Nanobody designs against archaeal ribosomal protein S24e

A proline sits in a loop of the target, archaeal 30S ribosomal protein S24e, at a site it shares with a strand tyrosine and several arginines and lysines. The binder is a 112-residue nanobody.

Target sequence: MSLVDSKLVENKLVGRREVIAKISFTKPITRDEAKQLIAAHLNVDPARVVVRKIVYRTGSRLVDVYANVYNRVEDVKVFEPLYILVRNKLAERPKK

Starting design: EVQLVESGGGLVQAGGSLRLSCVASGITVSLHNLAWYRQPPGNERDWVATIYNGVPDYADSVKGRFTVSRDNAKNTLYLQMNSLEPEDTATYYCWDMDDDIWGQGTLVTVSS

Residues are numbered sequentially along each chain, without antibody numbering conventions. All structures and outcomes here come from computational predictions of the interface, and none is measured.

At the start, the binder's W47, T50 and M97 surround that proline, the target's P28. The binder's Y52 and M97 lie against target Y56, and its D57, D99 and D100 form salt bridges with target R61, R87 and K89, respectively. Each design mutates the running best, initially the starting design.

1. D98Y, in CDR3, is classified as affinity-reducing in the prediction. The binder's D98 hydrogen-bonds through its backbone to the target's helical R31 and R87, while the tyrosine design has no reliable pose. Tyrosine keeps the backbone groups but replaces a negative charge with a bulky ring, which this version of the loop may accommodate poorly.

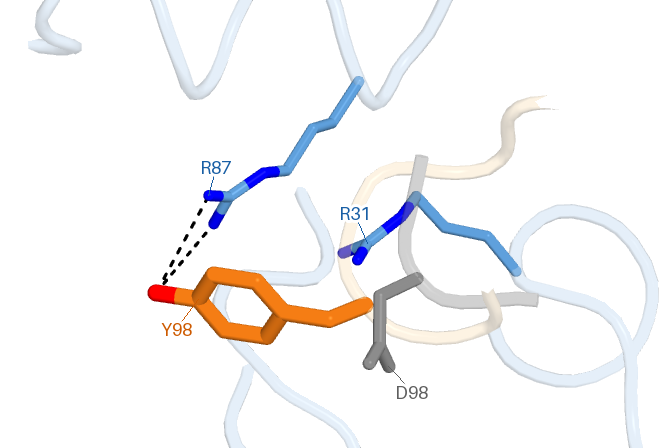
D98Y beside target R31 and R87, with the old side chain gray, the new one orange and target residues blue. Each close-up shows one of several predicted models, with close polar atoms joined by dashes; the text follows the consensus of the predictions, so the two can differ.

2. Y52R with N53F, both in CDR2, likely makes the nanobody a looser binder than the running best. The binder's Y52 rests against target Y56, and its N53 has no consistent partner. The mutant cannot be placed with confidence. Arginine plausibly suits this aromatic contact on a positively charged surface poorly, but the phenylalanine may share the blame.

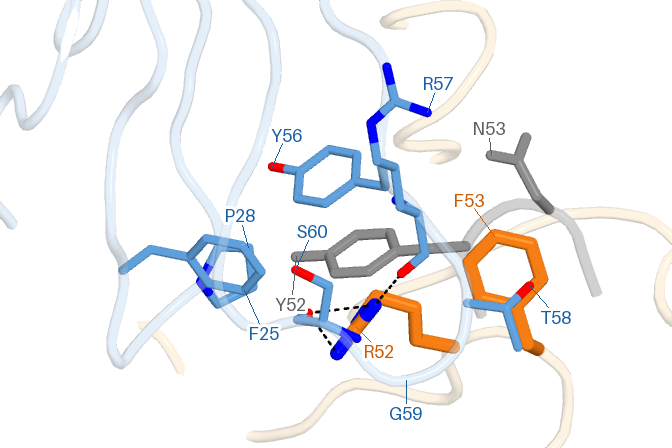
Y52R and N53F with the target's F25, P28 and Y56 through S60.

3. On a first look, P56L in CDR2 with D98S in CDR3 seems to hurt predicted binding. The binder's P56 makes no lasting target contact, while its D98 backbone bonds to target R31 and R87. The new pose is uncertain. Losing the proline could loosen CDR2, and serine removes a charge near the arginines; the two effects cannot be separated.

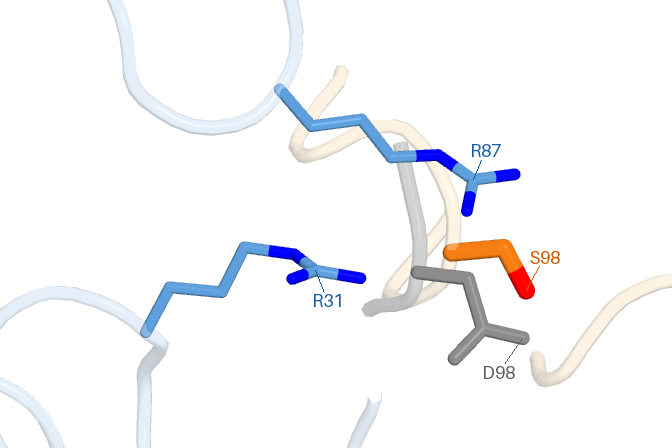
D98S with the target's R31 and R87.

4. D57N, in CDR2, is predicted to reduce affinity sharply compared with the running best. The binder's D57 forms a salt bridge with R61 in a target loop, and with asparagine no dependable pose emerges. Because asparagine is nearly the same size but neutral, the negative charge is probably what matters.

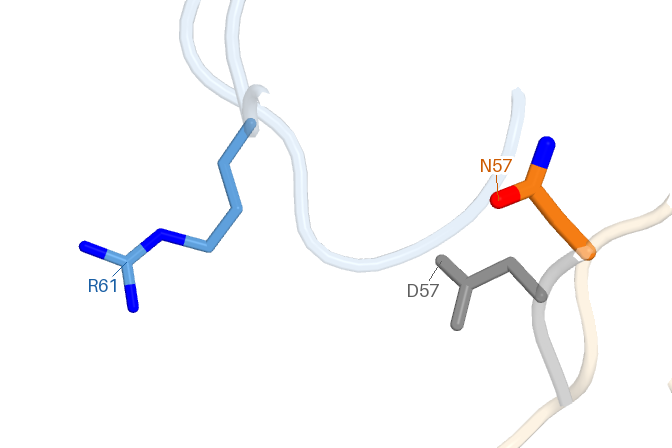
D57N with the target's R61.

5. Under N33T in CDR1, Y58N in CDR2 and I101T in CDR3, modelled binding is about preserved. The binder's N33 only grazes target I54 and Y56, whereas T33 settles against Y56. Its Y58 skims target R61, whereas N58 hydrogen-bonds to that arginine through its backbone. Shortening I101 to threonine gives up most of the contact with target R93. These small gains and losses may cancel, and the starting design stays the running best.

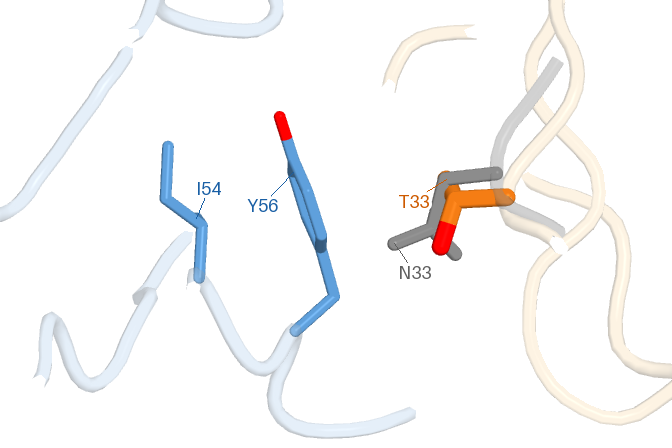
N33T with the target's I54 and Y56.

6. The predicted outcome for D57G in CDR2 with W95F in CDR3 is a loss against the running best. Glycine cannot make the salt bridge to target R61, and phenylalanine offers a smaller ring where the binder's W95 lies against target T30. The pose becomes unreliable. The lost charge could be enough, given design 4, so the effect of W95F remains unknown.

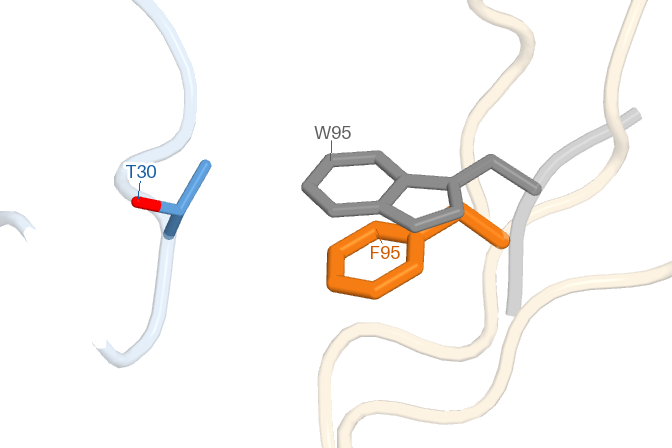
W95F with the target's T30.

7. Y52E with N53L, in CDR2, is classified by the prediction as strongly affinity-reducing. The ring that meets target Y56 becomes a carboxylate, and the unengaged binder N53 becomes hydrophobic. No convincing pose results. Both charged replacements at binder position 52 fare badly, suggesting a preference for a nonpolar surface, although each comes with a mutation at 53.

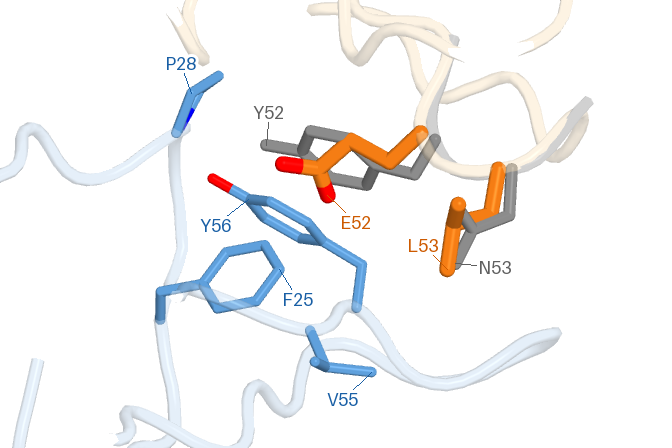
Y52E and N53L laid onto the earlier design's pose, with the target's F25, P28, V55 and Y56.

8. Y52L likely leaves the binder neither tighter nor looser than the running best. Leucine sits against target Y56, as the tyrosine does. This CDR2 contact therefore appears to need hydrophobic surface more than an aromatic ring. The mutation is not carried forward.

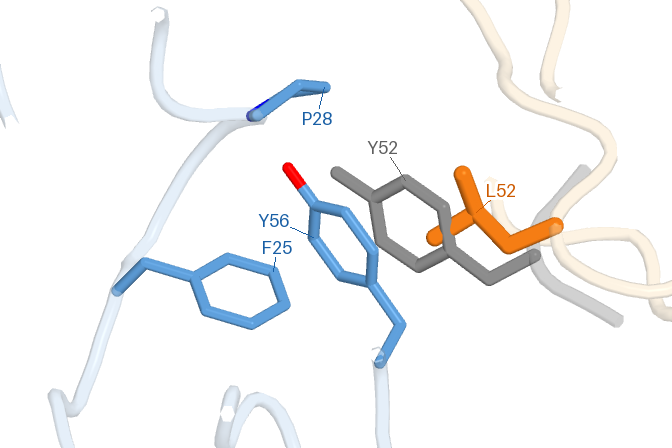
Y52L with the target's F25, P28 and Y56.

9. D100E, in CDR3, seems to help predicted binding. The binder's D100 leans on target K89 and pairs with its charge. E100 instead lies against target T30 and R31, forming a salt bridge with R31 and a hydrogen bond to its backbone. The extra methylene probably lets the carboxylate reach this better anchorage, even though the binder's D99 and I101 let go of target R93. This design becomes the running best.

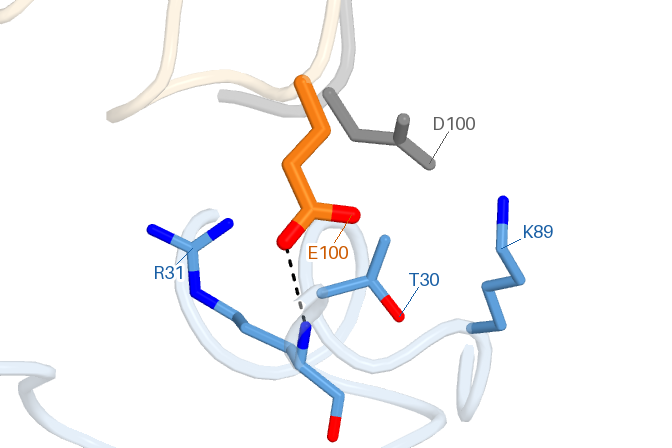
D100E with the target's T30, R31 and K89.

10. M97S, in CDR3, is expected to reduce affinity greatly relative to the running best. The binder's M97 spans target P28 and Y56, and the serine design has no trustworthy pose. A short polar side chain presumably leaves the space between those two rings unfilled.

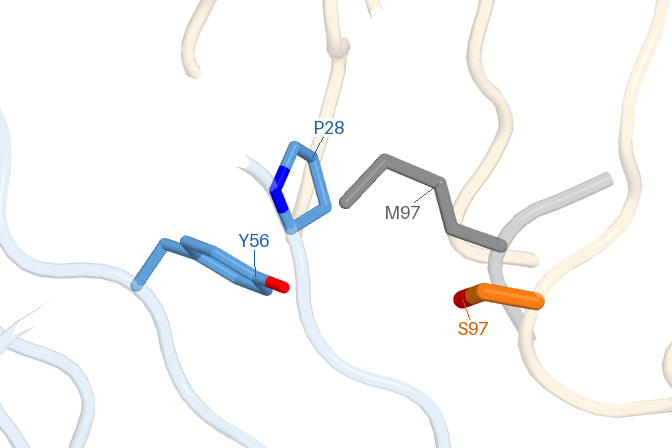
M97S with the target's P28 and Y56.

11. With Y52W in CDR2 and D98Q and E100Y in CDR3, computed binding is severely impaired. In the running best, binder Y52 contacts target V55 and Y56 and hydrogen-bonds to the Y56 backbone, while binder D98 bonds to target R31 and R87, and binder E100 grips R31. The mutant's placement is unresolved. Removing both acids near R31 is a plausible cause, but no mutation is isolated.

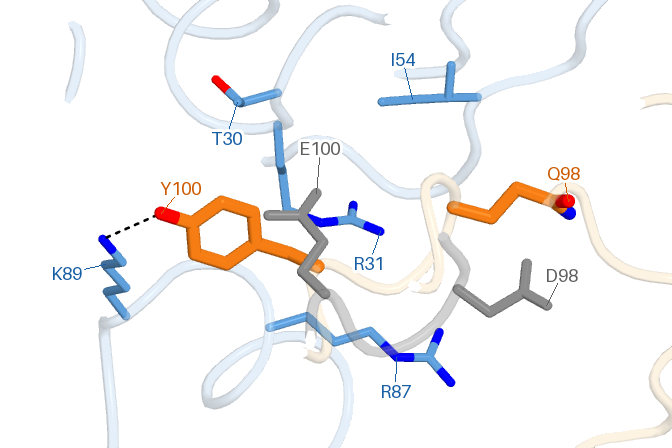
E100Y and D98Q with the target's T30, R31, I54, R87 and K89.

12. For Y52W and Y58N in CDR2 with M97F in CDR3, the predicted outcome is a loss. The binder's W52 keeps contact with target Y56 but loses V55 and the backbone hydrogen bond. Its F97 reaches Y56 but not P28, and N58 drops the faint contact with target R61. The pose shifts: binder Y37 and W95 meet target P28, W47 leaves target K27 and P28, and D57 trades its R61 salt bridge for contact with target T58. The two larger rings may crowd the binder out of position.

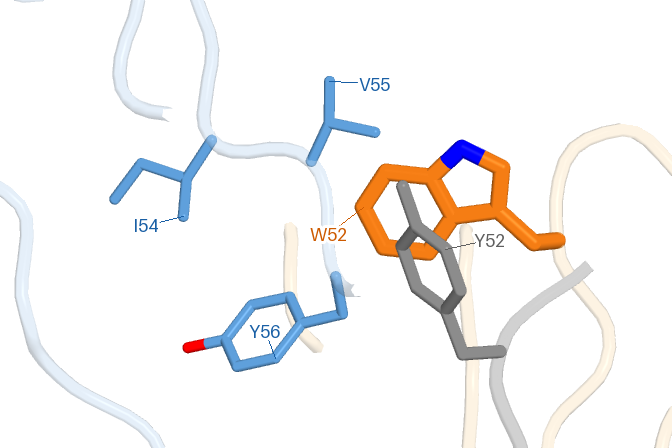
Y52W with the target's I54, V55 and Y56.

13. V55S, in CDR2, is classified as roughly affinity-neutral in the model. Valine and serine both only brush target T58, so this edge position seems to tolerate a small polar residue. The binder's Y58 gains a backbone hydrogen bond to target R61, while its Y52 loses the bond to the target Y56 backbone and its E100 fits less closely against target R31. The running best is unchanged.

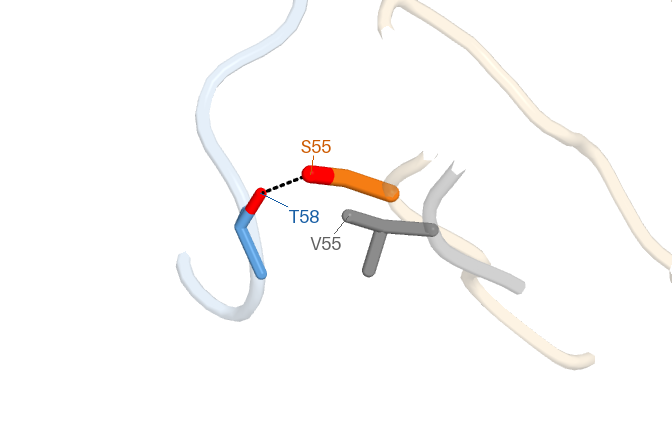
V55S with the target's T58.

14. M97L, in CDR3, likely yields a looser binder than the running best. Leucine keeps the contact with target Y56 but loses P28, perhaps because its branched side chain has less reach than methionine in this setting. The binder's Y37 picks up target P28 and its D99 pairs with target R93, apparently without making up the difference.

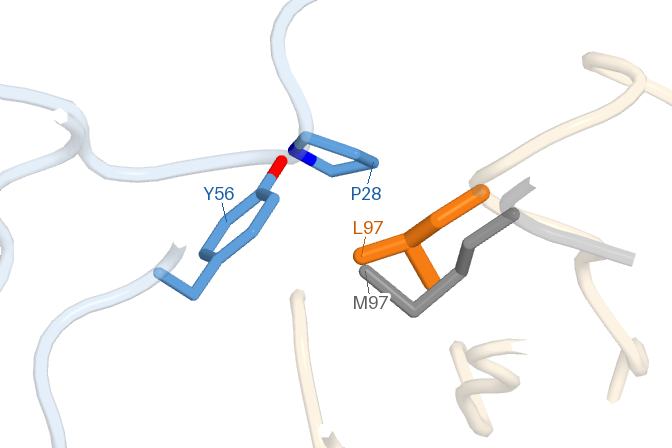
M97L with the target's P28 and Y56.

15. Y58N in CDR2 with M97L and D98Y in CDR3 seems to help predicted binding. The binder's N58 turns a glancing contact with target R61 into a backbone hydrogen bond, and L97 here reaches both target P28 and Y56. Binder Y98 keeps the backbone bond to target R31, lays its ring against R87 and hydrogen-bonds to that arginine. Binder Y52 exchanges its bond to the target Y56 backbone for contact with target F25, and binder V55 closes on target T58. M97L and D98Y each fare worse alone, the latter before E100 is present, so the gain appears to depend on context and no one mutation earns the credit. All three enter the running best.

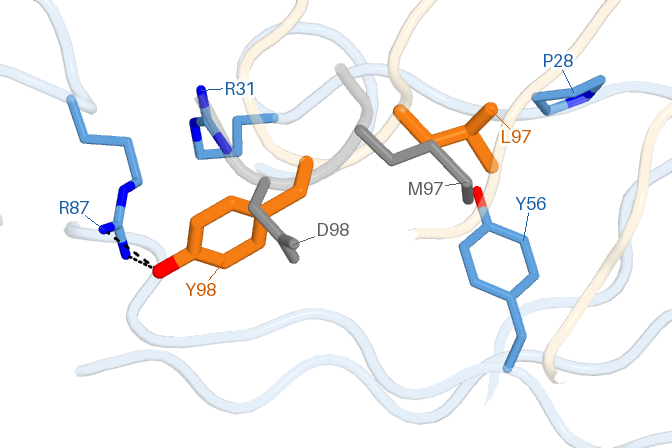
M97L and D98Y with the target's P28, R31, Y56 and R87.

16. V55S in CDR2 with D99H in CDR3 is predicted to enhance affinity over the running best. Serine lightens the contact with target T58. The binder's D99 only skims target R31, and H99 just brushes target R87, while binder Y98 loses its hydrogen bond to R87. These contacts do not explain the gain. The neutral V55S result in design 13 points toward D99H, but that result comes from a different background. Both mutations are kept.

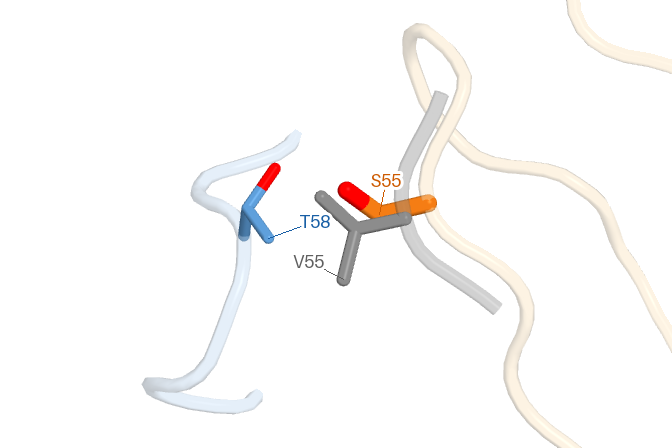
V55S with the target's T58.

17. Under Y98F, in CDR3, predicted binding is heavily impaired. The binder's Y98 lies against target R87 and bonds through its backbone to target R31; with phenylalanine, the pose is no longer credible. Only the hydroxyl is removed, so its polarity may matter among these arginines. It makes no steady hydrogen bond in the running best, however, and the contacts leave the size of the loss unexplained.

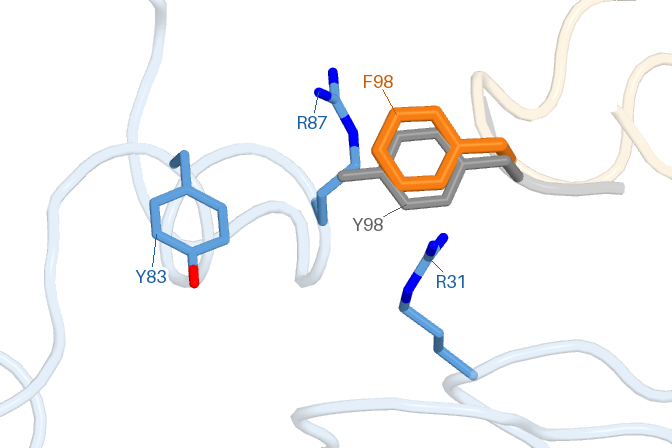
Y98F laid onto the earlier design's pose, with the target's R31, Y83 and R87.

The best design overall is design 16, which carries V55S, Y58N, M97L, D98Y, D99H and D100E. Its interface is confidently modelled, and it is predicted to bind far better than the start.

Final design: EVQLVESGGGLVQAGGSLRLSCVASGITVSLHNLAWYRQPPGNERDWVATIYNGSPDNADSVKGRFTVSRDNAKNTLYLQMNSLEPEDTATYYCWDLYHEIWGQGTLVTVSS

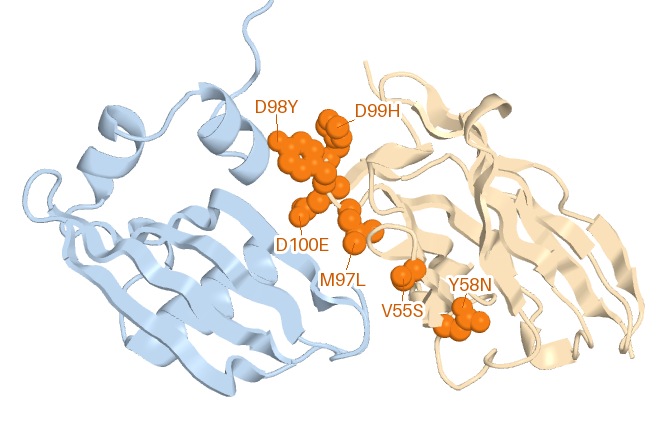
The whole final complex, with the target pale blue, the binder pale orange and side chains that differ from the start shown as orange spheres.

The predictions favor a hydrophobic center over the target's P28 and Y56, formed by the binder's W47, T50, Y52 and residue 97, with W95 against target T30. Binder position 97 does best with methionine, or with leucine in the company of N58 and Y98, either one reaching both target rings. Position 52 suits tyrosine and accepts leucine in the starting background.

Around that center, the predictions favor well-placed acids: binder D57 for target R61, and glutamate at 100 for target R31. In the final loop, binder position 98 prefers tyrosine against target R87, while 55 and 99 accept serine and histidine at the edge. The changes to avoid are neutralizing D57, serine at 97 and phenylalanine at 98. Charge at 52 and larger rings at 52 and 97 also look unfavorable, though they appear only in combinations.